# Pairing a strand and packing a helix against a pilin

The target is a pilin from Acinetobacter sp. CFCC 11171, possibly one domain of it.

Target sequence: MKRLVKLQLRLRLPAQAGLPTDAAGKTLVFSPNVQKAALADGVTGSIDWACASTNNTTATARGLTSADEGDMPAKYVPSECR

Starting binder, the first working design: SLHLNMNPKLFSKSDVKLLKRAYVEMWKRIFKMFGYHNVSKKIKRLLKQIENAKTAKELKRLMEEHAREVIKAGLFPSIEINATVEDH

Folding the sequences together gives this model.
Amino acid sequence: MKRLVKLQLRLRLPAQAGLPTDAAGKTLVFSPNVQKAALADGVTGSIDWACASTNNTTATARGLTSADEGDMPAKYVPSECR
Amino acid sequence: SLHLNMNPKLFSKSDVKLLKRAYVEMWKRIFKMFGYHNVSKKIKRLLKQIENAKTAKELKRLMEEHAREVIKAGLFPSIEINATVEDH
């Protein structure tokens, strides 16, 4: 049995010049991972990311844990957030 | 707007060490990803204070203050933070 510390950050992107109408005000969700698991006492290594748009396909294929998806269309985000 | 969901009573000393490390590293990556290289001195100072936080209550207060400053600077109009501890 392990105790896990979980952190999730949901960020709404600002409406800025140059963003398409369907991207302004949408969200991305960031969840840190260490060794493909949520933060845990005794787990070492670099913190890695789950980053989710309307999809979390890349994070899932990499075995990263993500608790939620955002609502930013996948076509506007880096491939790591798709 | 800011929504911070964290019950500091549930976080041990070791939980605080993990959470503050995750928070600082996550924000550094986010700022790099969005090209926000010249954030204010206050935002930078708050992240350093978070690195040095010793209690869960202090960490929650600093995370709240840091996120409010990020919103105030216009970087993200809304931030929701969920910090929890689970036994497995």

No laboratory measurements lie behind what follows; the structures and the effects on binding alike are computational predictions.

## The outer face of helix 1 and the end of strand 2

The first variant carried three mutations in the binder: isoleucine in place of Leu10, tyrosine in place of Leu18 and glutamine in place of Glu86. Leu10, in a loop, used its backbone to hydrogen-bond target Arg3. Leu18, on helix 1, packed against target Val5 and Ala40. Glu86, on strand 2, paired backbone to backbone with target Leu4 and formed a salt bridge with target Lys6. The variant ranked level with the working design, which stayed as it was. Ile10 kept its bond, Tyr18 exchanged Ala40 for target Val34 and Ile47, and Gln86 held Lys6 by a hydrogen bond instead of a charge pair. The gains and losses probably offset each other.

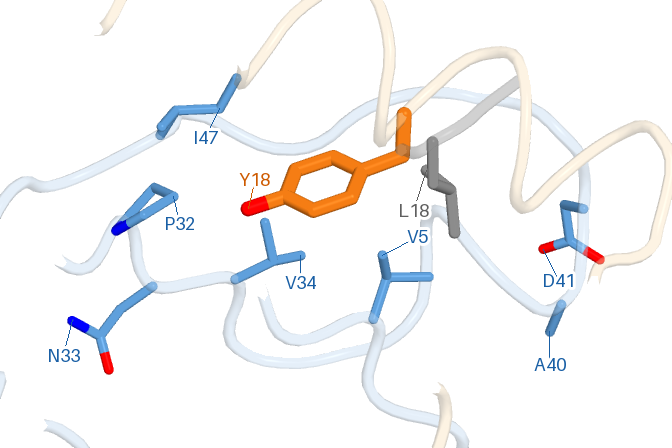
Close-up of tyrosine (orange) in place of Leu18 (gray), with target residues including Val5, Val34, Ala40 and Ile47 in blue. Here and below, any dashes link polar atoms that lie close in one sampled model; the description keeps to bonds found in a majority of the models.

The next variant stayed on strand 2: arginine in place of Glu80, isoleucine in place of Val85, glutamine in place of Glu86 and serine in place of Asp87. Glu80 paired its backbone with target Arg10 and added a salt bridge to it. Val85 lay against target Arg3, and Asp87 made a salt bridge with that same arginine. Predicted binding was about the same, so nothing was carried forward. Arg80 lost the salt bridge, Ile85 moved to target Val5, and Ser87 made only slight contact with the target. Yet the backbone pairing at 80 and 86 survived, which may be why the lost charges cost so little.

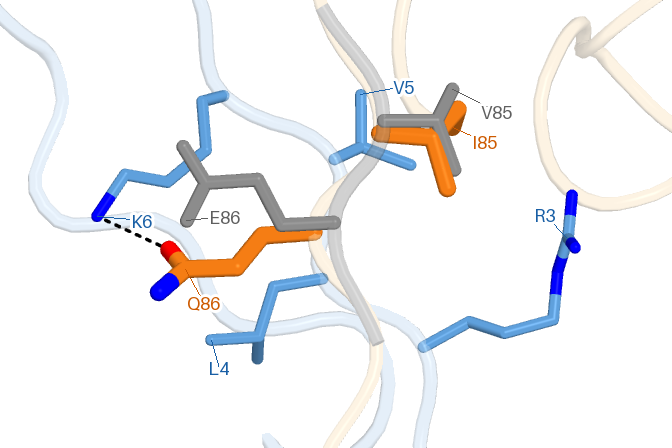
Close-up of glutamine in place of Glu86 and isoleucine in place of Val85, with target Arg3, Leu4, Val5 and Lys6 drawn.

Then came asparagine in place of Leu18, leucine in place of Arg21 and glutamine in place of Glu80. Arg21, one helical turn from Leu18, hydrogen-bonded the backbone of target Gly45 with its side chain and packed on target Ile47. Again the ranking hardly moved, and the working design was kept. Asn18 still packed on Val5 and now reached target Leu39; Leu21 only grazed Ile47; Gln80 kept its backbone pairing but not the salt bridge. This outer edge of the helix appeared, at this stage, to tolerate a change of polarity.

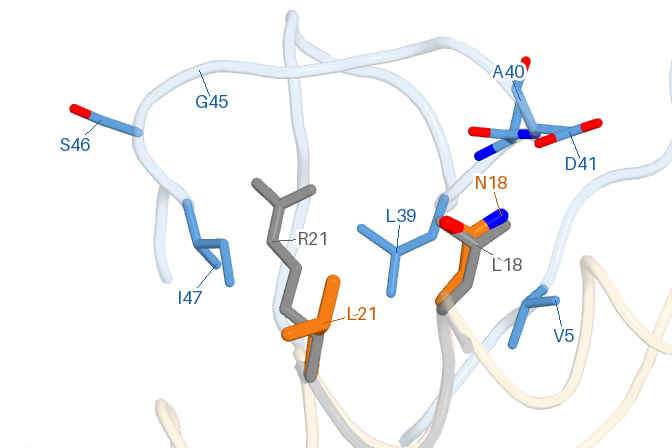
Close-up of asparagine in place of Leu18 and leucine in place of Arg21, with target residues including Val5, Leu39, Gly45 and Ile47 drawn.

## Where strand 2 begins

Four mutations made up the following variant: glutamate in place of both Lys28 and Gln49, serine in place of Pro77, and serine in place of Glu86. Lys28 and Gln49 had no steady contact with the target. Pro77, at the start of strand 2, packed on target Arg12, Leu13 and Pro14. This variant was a better predicted binder, and all four mutations were carried into the working design. Ser77 paired its backbone with that of Arg12, hydrogen-bonded the same backbone with its side chain, and still packed on Pro14. Ser86 kept its pairing with Leu4 but gave up Lys6. Proline suits strand pairing poorly, so Ser77 is a plausible contributor, though the variant does not separate it from the other three.

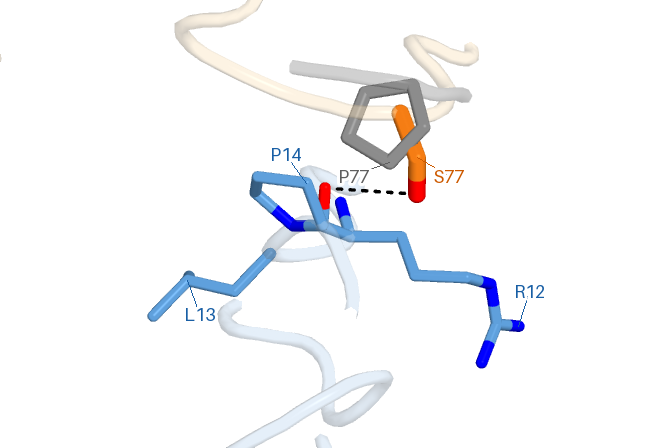
Close-up of serine in place of Pro77, with target Arg12, Leu13 and Pro14 drawn.

The working design next received glutamate in place of Asp15, alanine in place of Val85 and valine in place of Asp87. Asp15, near the start of helix 1, formed a salt bridge with target Arg3 and packed on Arg3 and Val5. Val85 now packed on those same two residues, and Asp87 still paired with Arg3. The result was no clear change in rank, and the working design stood. Glu15 kept the salt bridge, Ala85 made only light contact, and Val87 turned to target Met1. Keeping the negative charge at 15 may have covered for the one lost at 87.

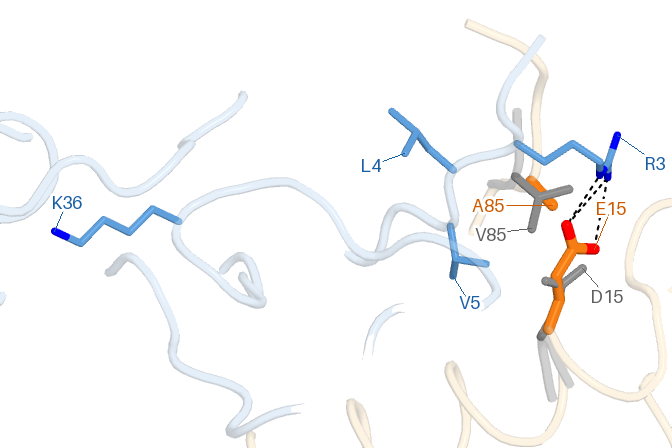
Close-up of glutamate in place of Asp15 and alanine in place of Val85, with target Arg3, Leu4, Val5 and Lys36 drawn.

## The middle of helix 1

Now to the center of the helix, with threonine in place of Met26 and glycine in place of both Ala56 and Ala83. Met26 packed on target Leu7, Leu9, Phe30 and Pro32. Ala56 had no steady contact, and Ala83 barely reached Lys6 and Leu7. This variant was predicted to bind far more tightly, and its three mutations joined the working design. Thr26 packed on Leu9 and target Trp49 and hydrogen-bonded Trp49, while neighboring Ala22 gained contacts with Leu7 and Leu39. A smaller, partly polar side chain may let the helix sit better here, but the two glycines arrived with it and could share the credit.

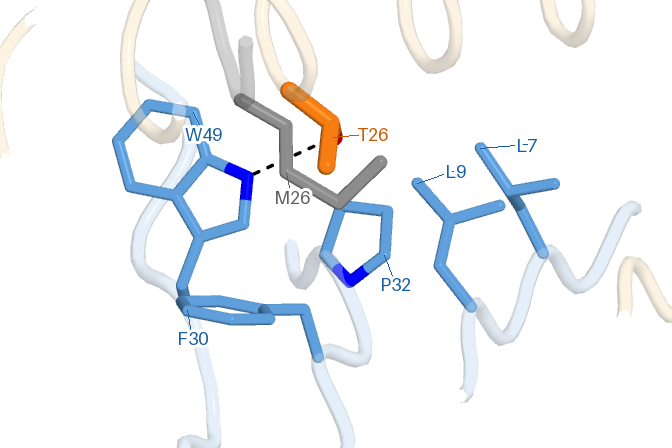
Close-up of threonine in place of Met26, with target Leu7, Leu9, Phe30, Pro32 and Trp49 drawn.

On that new working design, the next variant placed tyrosine at both Glu25 and Ser77, and glutamine at both Ser86 and Asp87. Glu25 packed on target Ile47; Ser77 made its double link to the Arg12 backbone; Ser86 paired with Leu4; Asp87 touched Met1 and held Arg3 by charge. It ranked far lower and was set aside. Tyr25 did gain a hydrogen bond to the backbone of Ile47 and packing on Trp49, but Arg21 lost its contacts with Gly45 and Ile47. Tyr77 kept the strand pairing without the side-chain hydrogen bond. Bulk at 25 and 77 probably disturbed both places, with their shares unresolved.

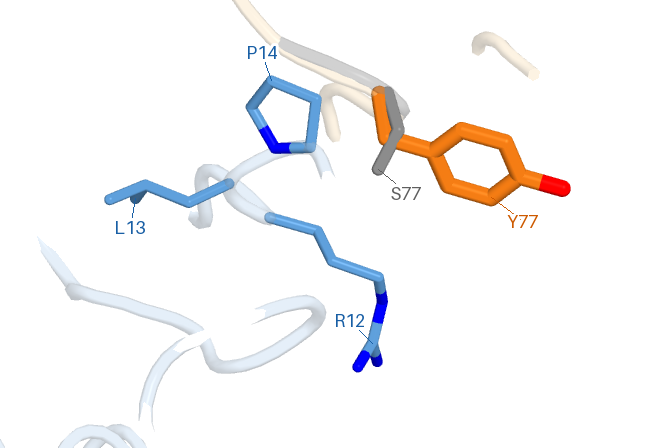
Close-up of tyrosine in place of Ser77, with target Arg12, Leu13 and Pro14 drawn.

Another variant combined phenylalanine in place of Leu10, alanine in place of Leu18, isoleucine in place of Leu75 and asparagine in place of His88. Leu18 by now packed on Val5, Leu39 and Ala40. Leu75 only brushed Pro14, and His88 paired its backbone with target Lys2 and packed on Leu4. Predicted binding was much weaker, and the working design was unchanged. Residues 10, 75 and 88 largely kept their contacts, whereas Ala18 retained only Val5. The small side chain probably left greasy surface uncovered, although four mutations were in play.

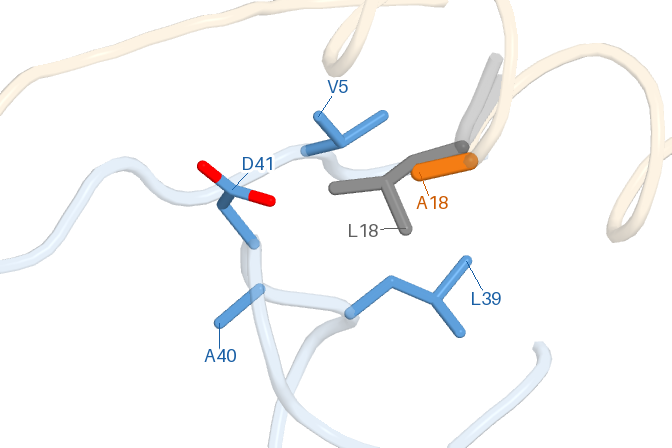
Close-up of alanine in place of Leu18, with target Val5, Leu39, Ala40 and Asp41 drawn.

Next door, leucine took the place of Ala22, together with methionine for Phe76, asparagine for Ser78 and aspartate for Glu80. Ala22 packed on Leu7 and Leu39. Phe76, in the loop before strand 2, covered Leu11, Arg12 and Leu13. Ser78 paired its backbone with Arg12 and formed a further hydrogen bond to it. The variant was a far poorer predicted binder and went no further. Leu22 swung to Trp49, Met76 kept only Leu13, and Asp80 lost the salt bridge with Arg10, while Leu18 lost Leu39 and Ala40. The added size at 22 may have shifted the helix, but the other changes could have hurt too.

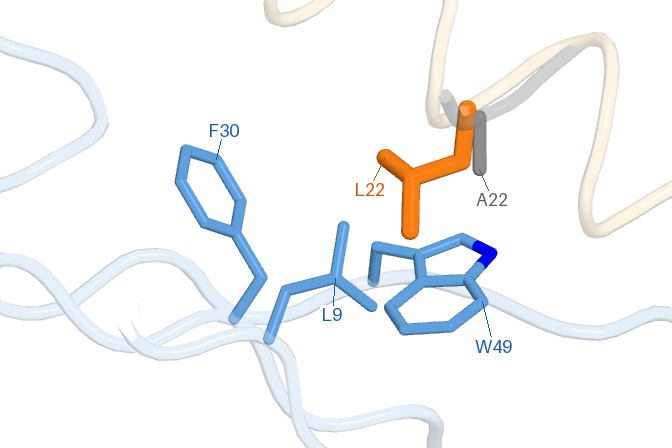
Close-up of leucine in place of Ala22, the old binder laid onto the new pose, with target Leu9, Phe30 and Trp49 drawn.

The following variant brought in larger rings: tryptophan in place of Tyr23, phenylalanine in place of Ile30, histidine in place of Asn82 and phenylalanine in place of Asp87. Tyr23 had only grazed Leu7. Ile30 packed on Leu11 and Phe30 of the target, and Asn82 paired its backbone with target Gln8 and added a second hydrogen bond. The rank dropped a long way, leaving the working design in place. Phe30 of the binder kept both of its partners, but Ala22 lost Leu7 and Leu39, Leu18 lost Val5, and His82 lost the extra bond to Gln8. Extra bulk along the helix is a likely cause, not a proven one.

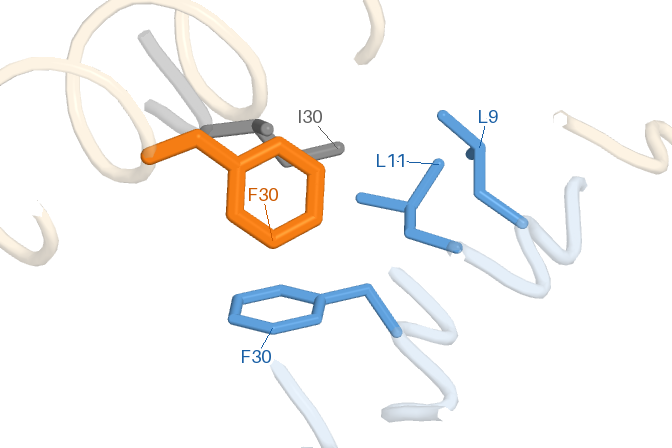
Close-up of phenylalanine in place of the binder's Ile30, with target Leu9, Leu11 and Phe30 drawn.

## The last strand residues and the loop before them

Methionine in place of Leu75, alanine in place of Gly83 and tyrosine in place of Asp87 came next. Leu75 and Gly83 each had only marginal contact, and Asp87 had its charge pair with Arg3. This variant ranked about equal to the working design, which was retained. Tyr87 packed on Met1 and Arg3 and hydrogen-bonded Arg3, plausibly making up for the lost charge. The return of alanine at 83 without a visible penalty also hints that Gly83 was not the main source of the earlier gain.

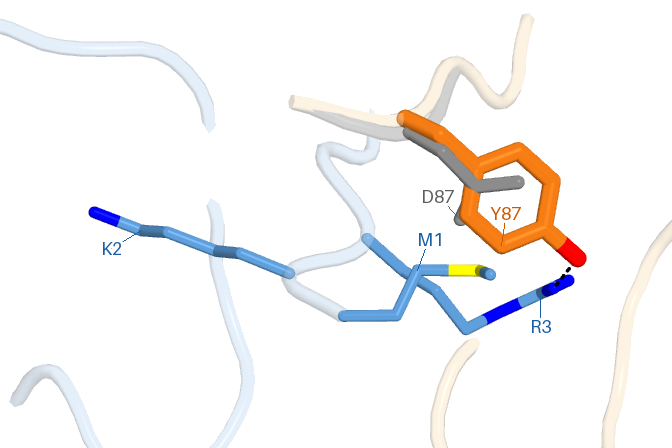
Close-up of tyrosine in place of Asp87, with target Met1, Lys2 and Arg3 drawn.

Tyr87 appeared again in the next variant, now with isoleucine in place of Leu19 and histidine in place of Phe76. Leu19, on helix 1, packed on Val5 and Leu7. This time the variant was predicted to bind far more weakly, and it was dropped. Ile19 kept Val5 but not Leu7; His76 kept Leu11, lost Leu13 and hydrogen-bonded the Arg12 backbone. Since Tyr87 had just been tolerated, suspicion falls on 19 and 76, where a more polar ring probably suits the leucines less well.

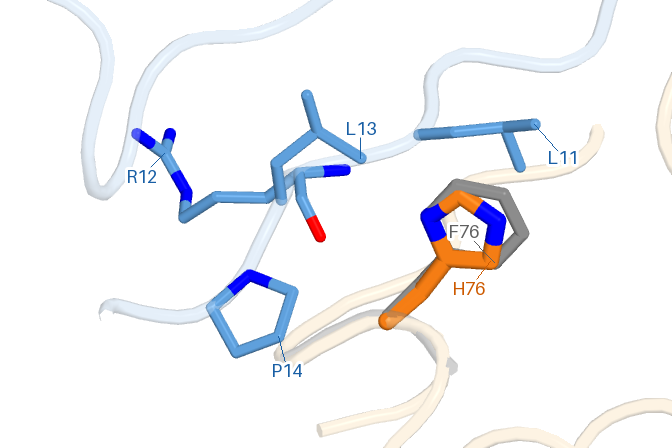
Close-up of histidine in place of Phe76, with target Leu11, Arg12, Leu13 and Pro14 drawn.

## The charged start of helix 1 and its neighbors

Here the mutations were arginine in place of Asp15, tyrosine in place of Gly74 and glutamate in place of Gly83. Asp15 still held Arg3, and Gly74 just touched Pro14 and Gln16. The variant ranked lower, a plain drop, and the working design remained. Arg15 turned to target Asp41 for a salt bridge, while Leu10 lost its backbone bond to Arg3. Tyr74 gained packing and a hydrogen bond near Pro14. Positive charge facing Arg3 is probably unfavorable, though Tyr74 and Glu83 may have contributed.

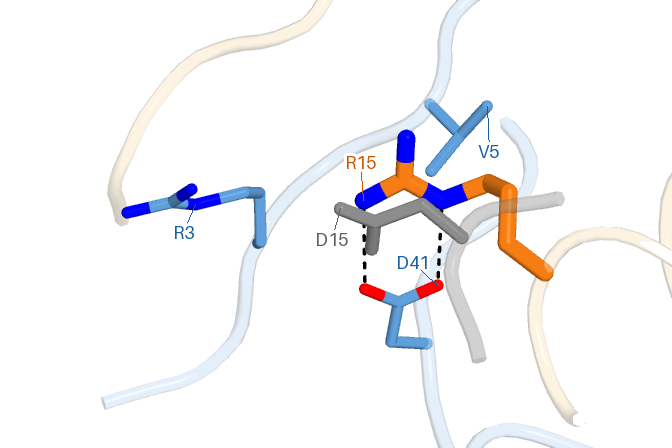
Close-up of arginine in place of Asp15, with target Arg3, Val5 and Asp41 drawn.

Farther along came methionine in place of Leu19, tyrosine in place of Arg21, valine in place of Ile79 and serine in place of Glu80. Ile79 packed on Leu11. The outcome was a far poorer predicted binder, and no mutation was kept. Met19 and Val79 held their partners, but Tyr21 lost the hydrogen bond to the Gly45 backbone and Ser80 lost the salt bridge with Arg10. Those lost polar contacts may explain part of the fall; milder results at 21 and 80 in the starting design argue against blaming either alone.

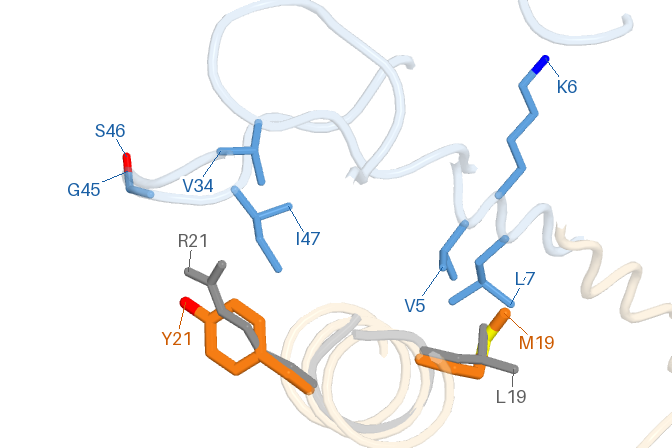
Close-up of methionine in place of Leu19 and tyrosine in place of Arg21, with target residues including Val5, Leu7, Gly45 and Ile47 drawn.

A gentler-looking set followed: glutamate in place of Asp15, isoleucine in place of Leu18 and methionine in place of Tyr23. It was a poorer predicted binder by a clear margin, and the working design held. Glu15 kept Arg3, Ile18 kept all its partners and added Asp41, and Met23 packed on Leu7. The losses lay elsewhere, with Ala22 leaving Leu7 and Leu39, and Ile81 leaving Leu9. The direct contacts do not explain this result.

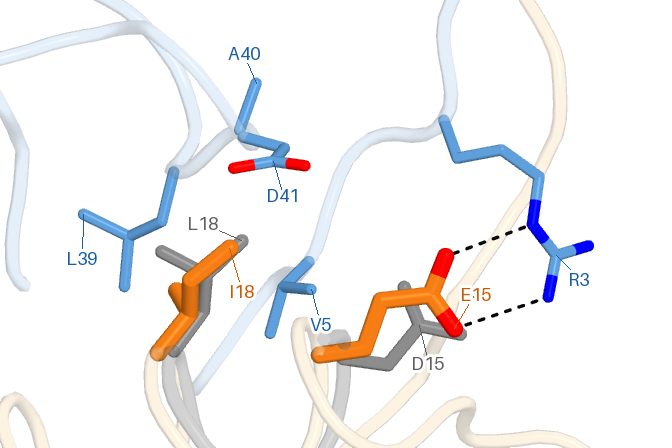
Close-up of isoleucine in place of Leu18 and glutamate in place of Asp15, with target residues including Arg3, Val5, Leu39 and Asp41 drawn.

## Strand 2 pairing and the far end of helix 1

The next variant had isoleucine in place of Glu25, tyrosine in place of Phe34 and aspartate in place of Asn82. Phe34, toward the end of helix 1, packed on target Leu13 and Leu28. Predicted binding fell sharply, and the variant was discarded. Tyr34 kept its partners. Ile25 added Trp49, but Arg21 lost both Gly45 and Ile47, just as it had with tyrosine at 25. Asp82 kept the pairing with Gln8 and lost the additional hydrogen bond. A greasy residue at 25 may interfere with Arg21, though Asp82 is also a candidate.

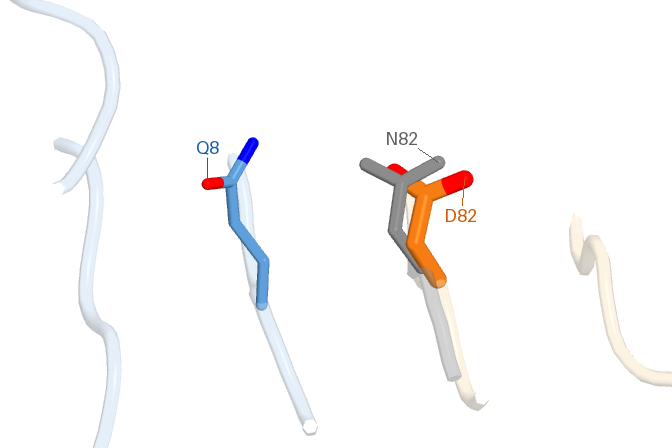
Close-up of aspartate in place of Asn82, with target Gln8 drawn.

Valine in place of Leu19, glutamate in place of Ser77 and phenylalanine in place of Asp87 were tried together. This variant also ranked far below the working design, which did not change. Val19 kept Leu7 but lost Val5, and Phe87 packed on Met1 and Arg3. Glu77 retained the strand pairing but, like Tyr77, lacked the side-chain hydrogen bond to the Arg12 backbone. That shared loss may matter, with the shorter Val19 as a second suspect.

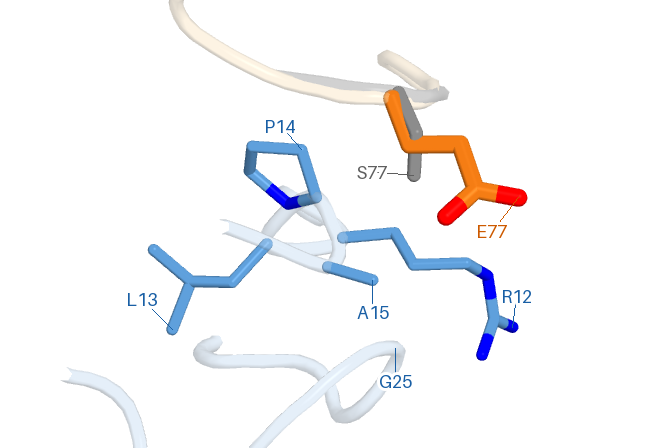
Close-up of glutamate in place of Ser77, with target residues including Arg12, Leu13 and Pro14 drawn.

Glutamine in place of Gly74, tryptophan in place of Phe76, valine in place of Glu80 and aspartate in place of Asn82 formed another variant. It was predicted to bind much more weakly and was not adopted. Trp76 covered the same three residues as Phe76, and Gln74 added little. Val80 could not pair with the charge on Arg10, and Asp82 again lost the extra bond to Gln8. Both losses had been harmless in some earlier variants, so they explain the drop only in part.

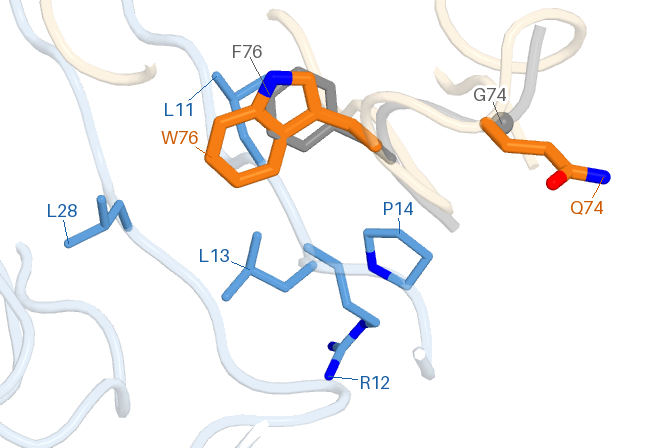
Close-up of tryptophan in place of Phe76 and glutamine in place of Gly74, with target residues including Leu11, Arg12, Leu13 and Pro14 drawn.

Finally, tyrosine replaced Phe34, phenylalanine replaced Leu75 and alanine replaced Val85, which at this point packed on Arg3. The ranking was essentially unchanged, and the working design stayed. Tyr34 kept Leu28 but not Leu13, while Phe75 and Ala85 touched the target only lightly. Tyrosine is still a large aromatic, which may be why 34 accepted it. That also makes Tyr34 a less likely culprit in the earlier variant with Ile25 and Asp82.

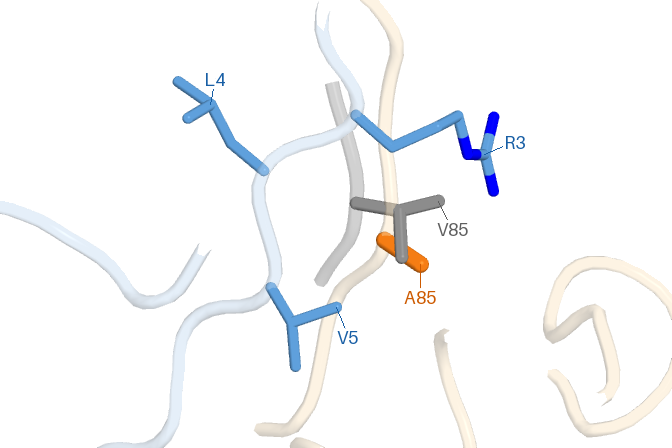
Close-up of alanine in place of Val85, with target Arg3, Leu4 and Val5 drawn.

## The whole interface

The best design overall was therefore the one that gained Thr26, Gly56 and Gly83 on top of Glu28, Glu49, Ser77 and Ser86. It ranked far above the starting binder, and its modelled interface is a confident one.

Final binder: SLHLNMNPKLFSKSDVKLLKRAYVETWERIFKMFGYHNVSKKIKRLLKEIENAKTGKELKRLMEEHAREVIKAGLFSSIEINGTVSDH

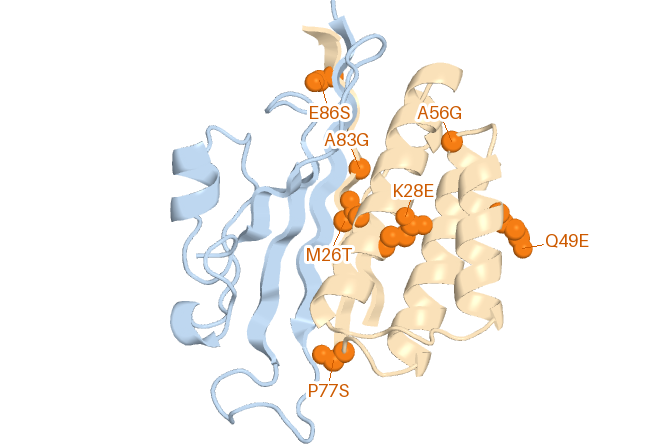
The whole final complex, target pale blue and binder pale orange, with the side chains that differ from the start as orange spheres.

## What this target wants from a binder

The predictions favor a strand that pairs along target residues 2 to 12, beside a helix that covers the greasy side chains. On the strand, Ser77 is the best choice seen: small, and able to hydrogen-bond the Arg12 backbone. Tyrosine and glutamate there came with large drops, always in company. Glu80 and Asn82 are worth keeping in the final design, although their side-chain bonds were dispensable in some variants. Positions 85 and 87 are permissive.

On the helix, the predictions favor leucine at 18 and 19, small alanine at 22, glutamate at 25 and threonine at 26 beside Trp49. Position 15 favors a negative charge facing Arg3. Phe76 should stay, since methionine, histidine and tryptophan all appeared in much weaker predicted binders; Phe34 can become tyrosine.

What to avoid is added bulk at 22, 25 or 77, and positive charge at 15. Most of these lessons come from mutations made together, so each is best treated as a strong hint to test one residue at a time.